# Redesigning a minibinder against a cAMP-binding domain

The target is the cAMP-binding domain of CRP or a regulatory subunit of cAMP-dependent protein kinases, from Eubacteriales.

Target sequence: MFKELENSELFKGFDSEQIHNMLKKINYKIEEFSKGEVIAMEGENVESLGIVLSGEINVNKMYENGKQFQVKKIVCGDLIGHGFVFSDINYYSSTLISNDYSKILFISNENIIDLCMGNRKFLSNFVRLLSNQVIYLSERLKFISCGTIRQKIINYLLTEYKKQKTLKIKIFVTRKKMAEIFGVTRPALSNEMIRMKKEGLIKYKEDIIEIIDIYKLEEELEK

Starting binder: SIAELIAEYERYMTDEERWVAYAVERWLKRRRRAGGDDSEEAEREALKVVRRLVALARRRRERQ

Predicted complex (target, then binder):
């Protein structure tokens, strides 16, 4: 248990002995789930933060805007409910179903507060985790708010440029998946990429998209 | 019922959607066996999830 927790963002910088001593002072629950078992139903209250100790969990998201259904997978070290456990509106927004035999550590919101009060580094980790989620959601909102396919491509490339720190962006998803993320057809994505290549904004081959002129790309976003 | 809704629409669901529908049905059956005061609430929440899956499946059926 404690070695698995070392890999979580909450216990980053703690060793197993430190984690053991911290958890000894609070009440927690370890729950086990069989394959296909519901861990949390959409709409249920979020009163505990969960940490995956082992196994694999499907987060089943149903989107209203495109009638999309998506599955996100979470694994050992990943968190459940961390964005909602202290929220005024504290309900699960997705249905969580175990995809394999899984073990999850649950810590109530009150015990998370006790850990934060007792350990400055744990508090710092928790605040950092939430801050990073705010940035991630802000970036996703910018992406969703783009009106044109071109703007969606540009926002994607600029985000990856900041992450990869290179003008030659490695793409880890297929064009099909890319089109799904953008909410467009694959032919529409391909046609826009061809137009951007002809205009000298990008080059591409297979899994590399190269930004030719970063400033010109940014100017296109403002149009 | 949830079982009846799933049976009527499951052929128009994706494999992933069916898997969720069946998991929700099992979850509800377990909650009913436990006999807690929250069994009506559990049924309501399960039905919300299943109805949304059925709505997706119904649209696929109508496009045929």
């Amino acid at each position: 248990m404690f070695k698995e927790l070392e890999n979580s963002e909450l216990f980053k910088g703690f060793d197993s002995e430190q984690i053991h001593n911290m958890l000894k002072k609070i009440n927690y629950k370890i729950e086990e789930f069989s394959k296909g078992e519901v861990i949390a139903m959409e709409g249920e209250n979020v009163e505990s933060l969960g940490i995956v100790l082992s196994g694999e969990i499907n987060v089943n998201k149903m989107y209203e805007n495109g009638k999309q259904f998506q599955v996100k997978k979470i694994v050992c070290g990943d968190l459940i409910g961390h964005g909602f456990v202290f929220s005024d509106i504290n309900y699960y927004s997705s249905t969580l179903i175990s995809n394999d035999y899984s073990k999850i550590l649950f810590i109530s919101n009150e015990n998370i507060i006790d850990l934060c009060m007792g350990n400055r580094k744990f508090l710092s980790n928790f605040v950092r985790l939430l801050s990073n989620q705010v940035i991630y959601l802000s970036e996703r909102l910018k992406f969703i708010s783009c009106g044109t396919i071109r703007q969606k491509i540009i926002n994607y490339l600029l985000t990856e440029y900041k992450k990869q720190k290179t003008l030659k962006i490695k793409i880890f998803v297929t064009r099909k998946k890319m089109a799904e993320i953008f909410g467009v057809t694959r032919p529409a994505l391909s046609n826009e990429m061809i137009r951007m290549k002809k205009e000298g904004l990008i080059k591409y081959k297979e899994d590399i998209i190269e930004i030719i002129d970063i400033y010109k790309l940014e100017e296109e976003l403002e149009k | 019922s949830i079982a009846e809704l799933i049976a009527e629409y499951e052929r128009y669901m994706t494999d992933e959607e069916r898997w969720v529908a069946y998991a929700v049905e099992r979850w509800l059956k377990r909650r009913r066996r436990a006999g807690g005061d929250d069994s009506e609430e559990a049924e309501r929440e399960a039905l919300k999830v299943v109805r949304r899956l059925v709505a997706l499946a119904r649209r696929r059926r109508e496009r045929q």

All structures and binding outcomes here are computer predictions, not measurements.

## R to E at position 26, R to M at 52, R to E at 59

Q: What happens when these binder arginines go?

A: The predicted loss is large. R26 originally hydrogen-bonds to the target's G36 backbone, R52 forms salt bridges with its E42 and E64, and R59 touches its K67. The mutant cannot be placed reliably, so the cause is uncertain. The start remains the parent sequence.

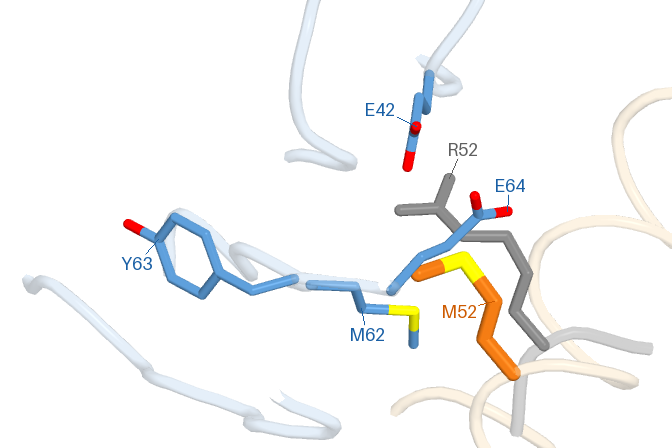
R to M at position 52 near target E42, M62 and E64, with the old side chain gray, the new orange and the target blue. Dashes in these pictures mark polar contacts in a single prediction; the text counts only contacts that most of the models share.

## A to M at position 23, R to K at 31, E to D at 45

Q: How does this trio fare?

A: It is predicted to be very damaging, and its placement is uncertain. In the parent sequence, A23 rests on target I97, R31 pairs with target E44, and E45 touches target G43. Methionine may crowd I97, but no replacement is isolated.

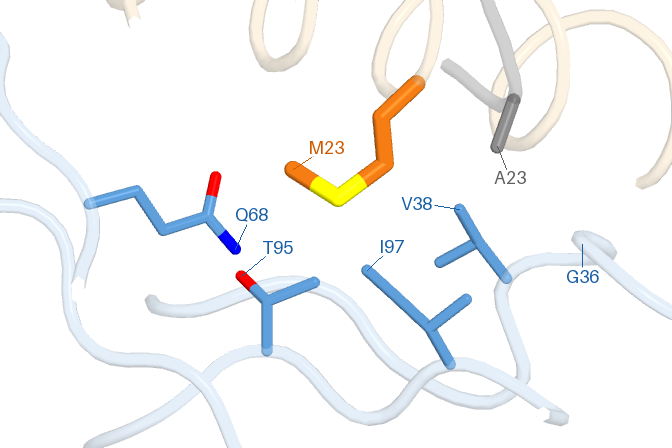
A to M at position 23, with target G36, V38 and I97.

## W to Y at position 19, W to F at 27

Q: Can smaller rings replace these tryptophans?

A: Together they are predicted to weaken binding greatly, leaving no trustworthy arrangement. Binder W19 lies against the target's G36, N58, I97 and N99, while W27 covers its V38 and M41. Shrinking either ring could cost packing.

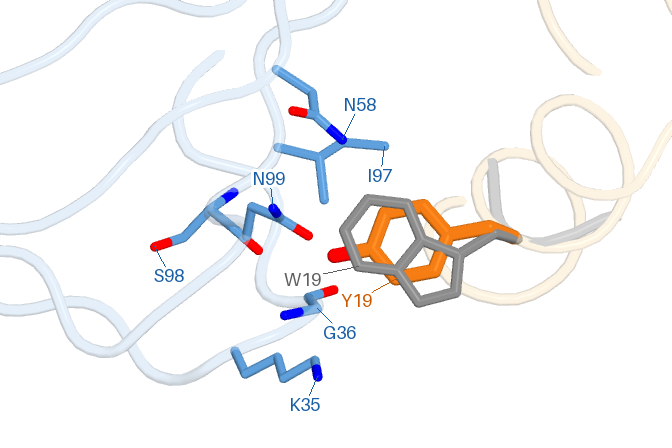
W to Y at position 19, overlaid on the earlier pose, with target G36, N58, I97 and N99.

## W to F at position 19, D to P at 37

Q: What do phenylalanine and a loop proline bring?

A: A predicted gain, making this mutant the parent sequence. F19 keeps target G36 and I97 but trades N58 and N99 for K35, and binder R59 gains a hydrogen bond to the target's G66 backbone. Position 37 makes no lasting contact either way, though proline may stiffen its loop. Either replacement could be responsible.

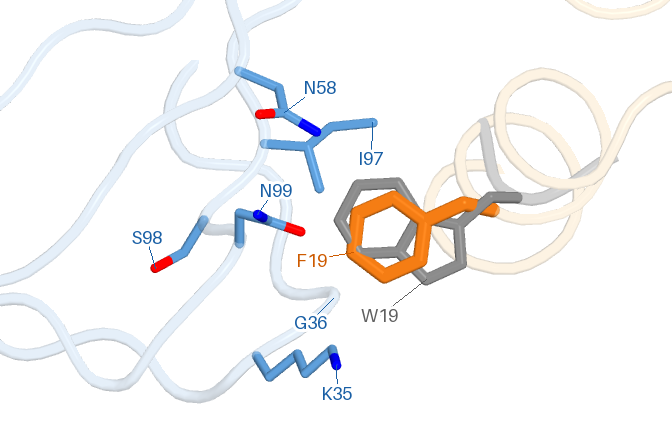
W to F at position 19, with target K35, G36 and I97.

## R to Y at position 52

Q: Can an aromatic ring serve here?

A: Tyrosine is predicted to be very harmful, and the model cannot settle on a complex. Binder R52 pairs with target E42 and lies against M62. A neutral ring cannot form that salt bridge, which probably contributes.

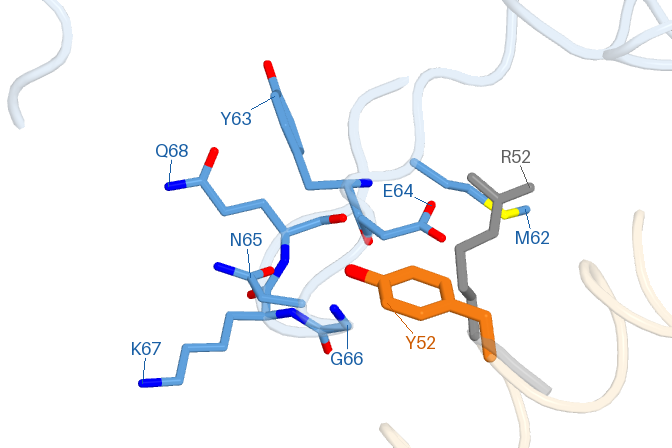
R to Y at position 52, overlaid on the earlier pose, with target M62 and E64.

## L to F at position 53

Q: What does a bigger hydrophobic side chain do?

A: The mutant is predicted to bind far more weakly, with no dependable fit. Binder L53 nestles against target M62 and F69. Phenylalanine suits that greasy surface chemically, so its bulk or rigid shape is the likelier problem.

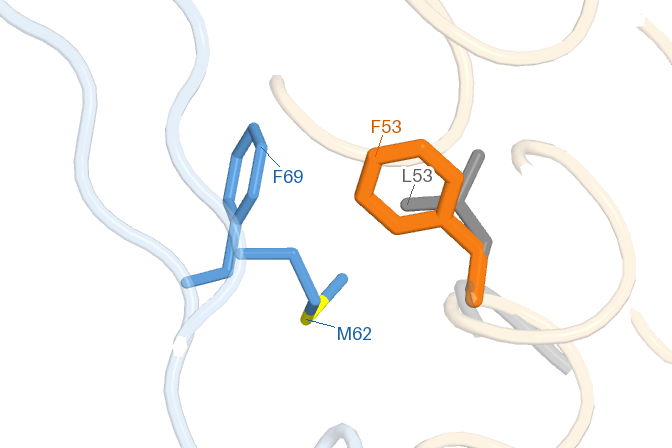
L to F at position 53, with target M62 and F69.

## R to H at position 30, L to F at 53, R to T at 59

Q: How does F53 behave in company?

A: A large predicted loss follows, again without a reliable placement. The replacements remove binder R30, which pairs with target E37, and R59, which reaches target G66 and K67. F53 alone could explain the result, so we learn little about the others.

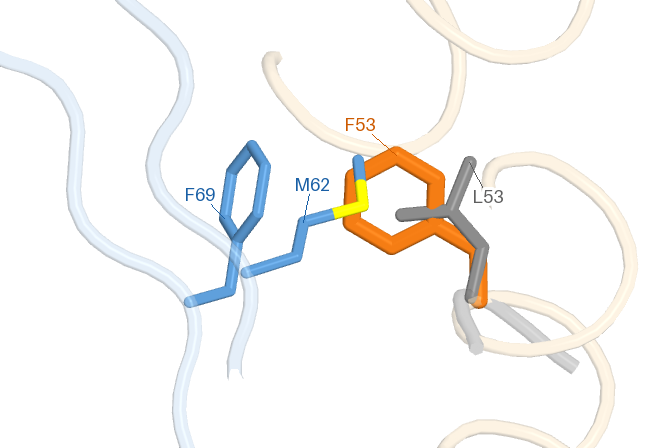
L to F at position 53, overlaid on the earlier pose, with target M62 and F69.

## I to V at position 2, R to E at 59

Q: What comes of a trim and a charge reversal?

A: They are predicted to be harmless but no improvement, so the parent sequence stays. Binder position 2 sits outside the interface. E59 loses arginine's contacts with target G66 and K67, suggesting that these are dispensable.

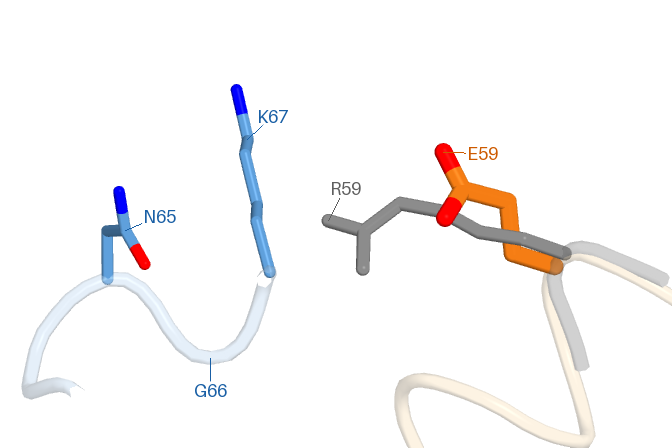
R to E at position 59, with target N65, G66 and K67.

## E to A at position 16, E to Y at 45

Q: How does the binder manage without these glutamates?

A: Binding is predicted to weaken sharply, and the geometry becomes doubtful. In the parent sequence, E16 leans on target V71, while E45 only brushes target M41, E42 and G43. Lost packing at 16 and added bulk at 45 are both plausible causes.

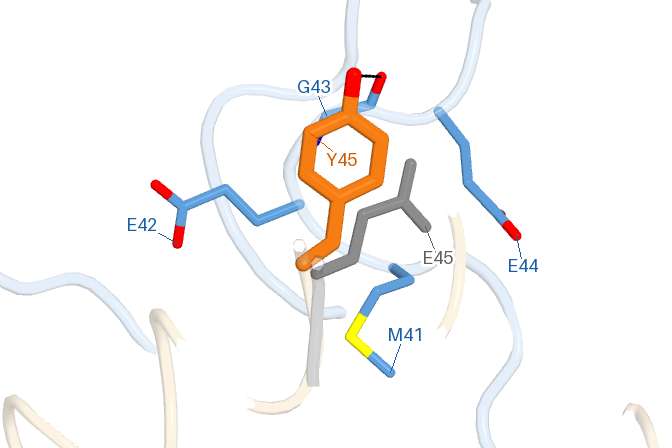
E to Y at position 45, with target M41, E42, G43 and E44.

## R to P at position 11, K to R at 48, R to K at 52

Q: What about a proline and an exchange of basic residues?

A: This mutant is predicted to bind more tightly and becomes the parent sequence. K52 keeps target E42 and M62 and adds a salt bridge to E64. R48 now grazes target E42 and G43, while position 11 stays off the interface. Binder L56 picks up target Q68 as L53 loses F69. Better charge pairing may help, but the credit cannot be divided.

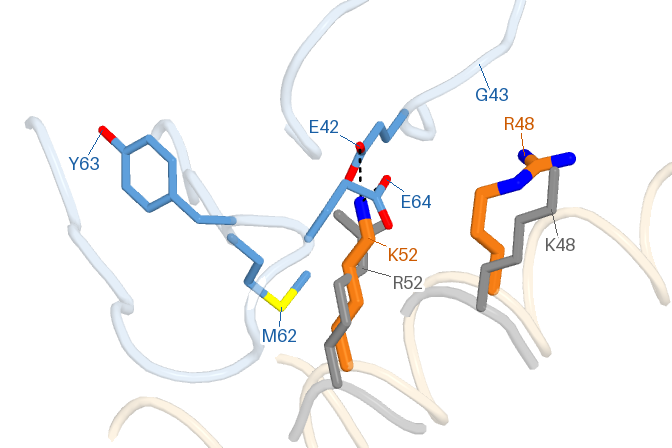
R to K at position 52 and K to R at 48, with target E42, G43, M62 and E64.

## F to Y at position 19, E to G at 45

Q: What follows from adding a hydroxyl and removing a side chain?

A: The pair is predicted to be tolerated, without benefit, and is not kept. Y19 retains phenylalanine's contacts and hydrogen-bonds to the target backbone at G36 and S98. G45 removes a negative charge near target E44, and binder R30 regains its salt bridge with target E37. These attractive contacts do not explain the flat result. Tolerance of Y19 does cast suspicion on F27 in the earlier tryptophan mutant.

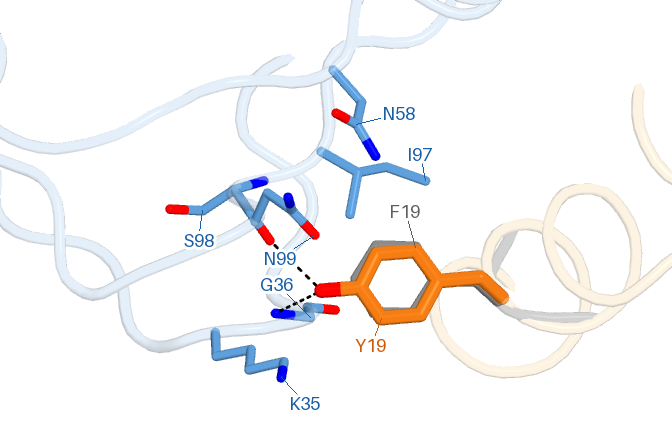
F to Y at position 19, with target K35, G36, I97 and S98.

## A to H at position 23

Q: How does histidine compare with alanine?

A: It is predicted to be severely damaging, with no credible docking. Binder A23 sits directly against target I97. As with the earlier methionine, a larger side chain may simply lack room.

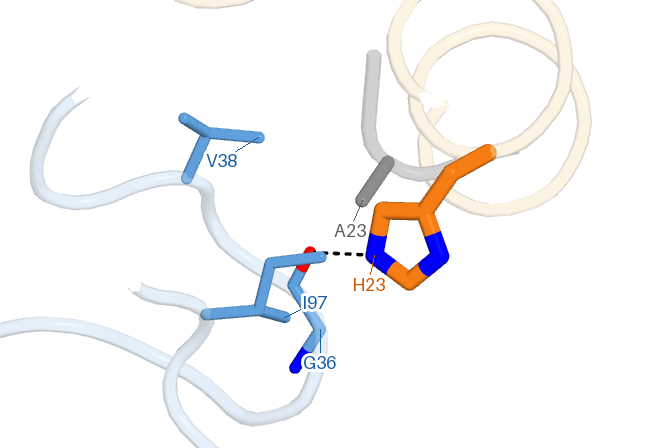
A to H at position 23, with target G36, V38 and I97.

## E to Y at position 16, K to Q at 52, A to R at 55

Q: Where do these replacements lead?

A: To a large predicted loss and an unresolved complex. In the parent sequence, E16 touches target F69 and A55 skims target G66. Glutamine lacks the charge K52 offers target E42 and E64, a likely cost, though the other replacements may contribute.

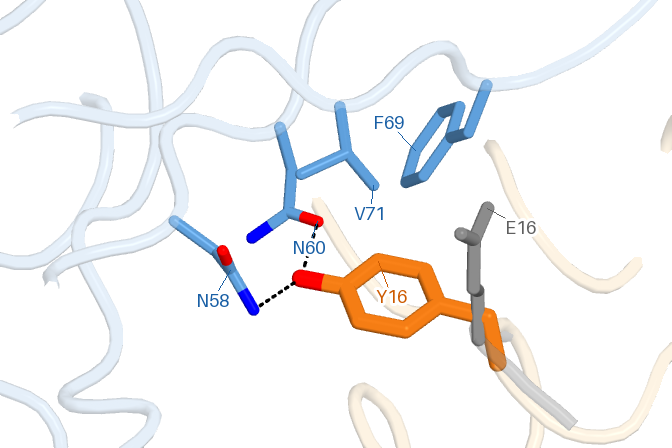
E to Y at position 16, with target N60, F69 and V71.

## E to K at position 45

Q: What does reversing this charge do?

A: It is predicted to strengthen binding, and K45 joins the parent sequence. Glutamate sat close to the like charge of target E44, whereas lysine lies against G43 and E44. Since the glycine mutant also removed the acid without a gain, lysine's packing or positive charge probably matters too.

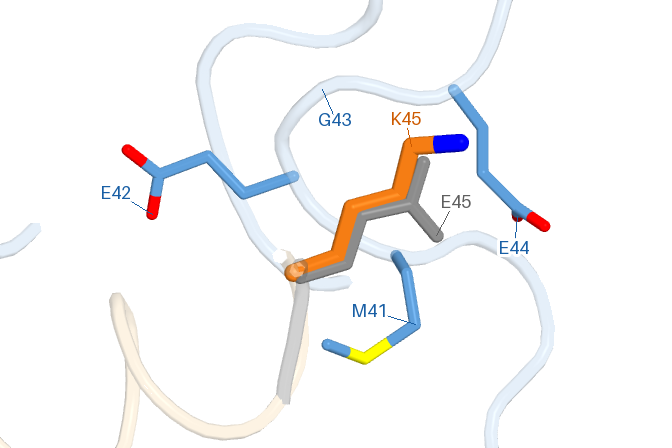
E to K at position 45, with target E42, G43 and E44.

## V to A at position 24

Q: What if this valine shrinks?

A: Predicted binding is essentially unchanged, so valine stays. Binder V24 presses on target M41, while alanine only grazes V38 and M41. Binder L53 regains target F69, perhaps compensating.

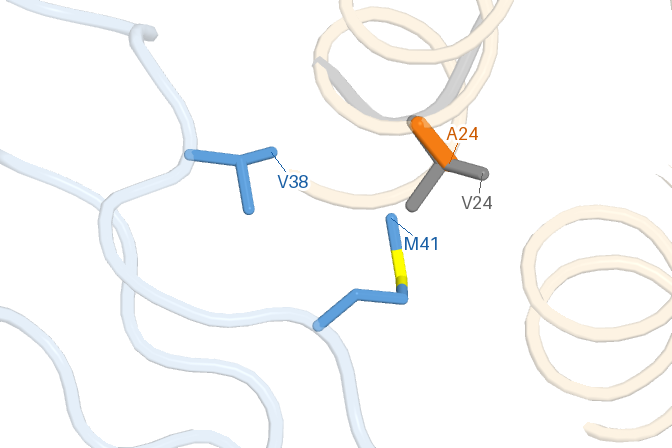
V to A at position 24, with target V38 and M41.

## The resulting binder

The best design carries P11, F19, P37, K45, R48 and K52. It is predicted to bind far more tightly than the start, with a confidently modelled interface.

Final sequence: SIAELIAEYEPYMTDEERFVAYAVERWLKRRRRAGGPDSEEAERKALRVVRKLVALARRRRERQ

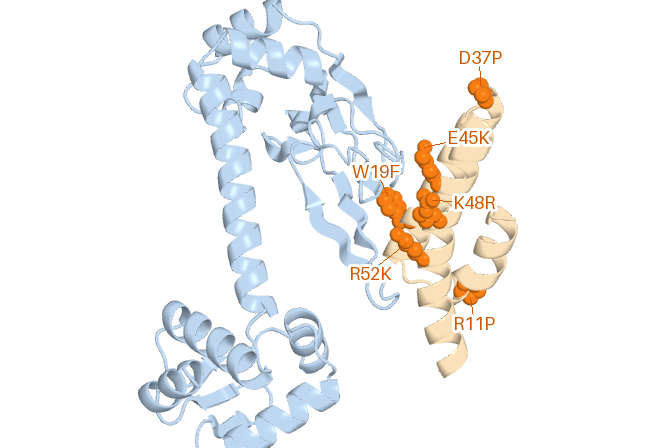
The final complex, with the target pale blue, the binder pale orange and side chains that differ from the start as orange spheres.

## What this target wants

The predictions favor close hydrophobic packing from the binder's second and third helices. An aromatic ring at 19, V20 and a small A23 cover target I97. W27 covers target V38 and M41, while V49 and L53 meet target M62, and E16, E17, V20 and L56 surround target F69. Several of these positions are never varied alone, so their importance is inferred.

The predictions also favor positive charges facing the target's acidic loops: K52 for E42 and E64, K45 and R31 for E44, and R30 for E37. Positions 24 and 59 appear forgiving. They disfavor extra bulk at 23 or 53, a neutral residue at 52, and glutamate at 45 beside the target's own acids.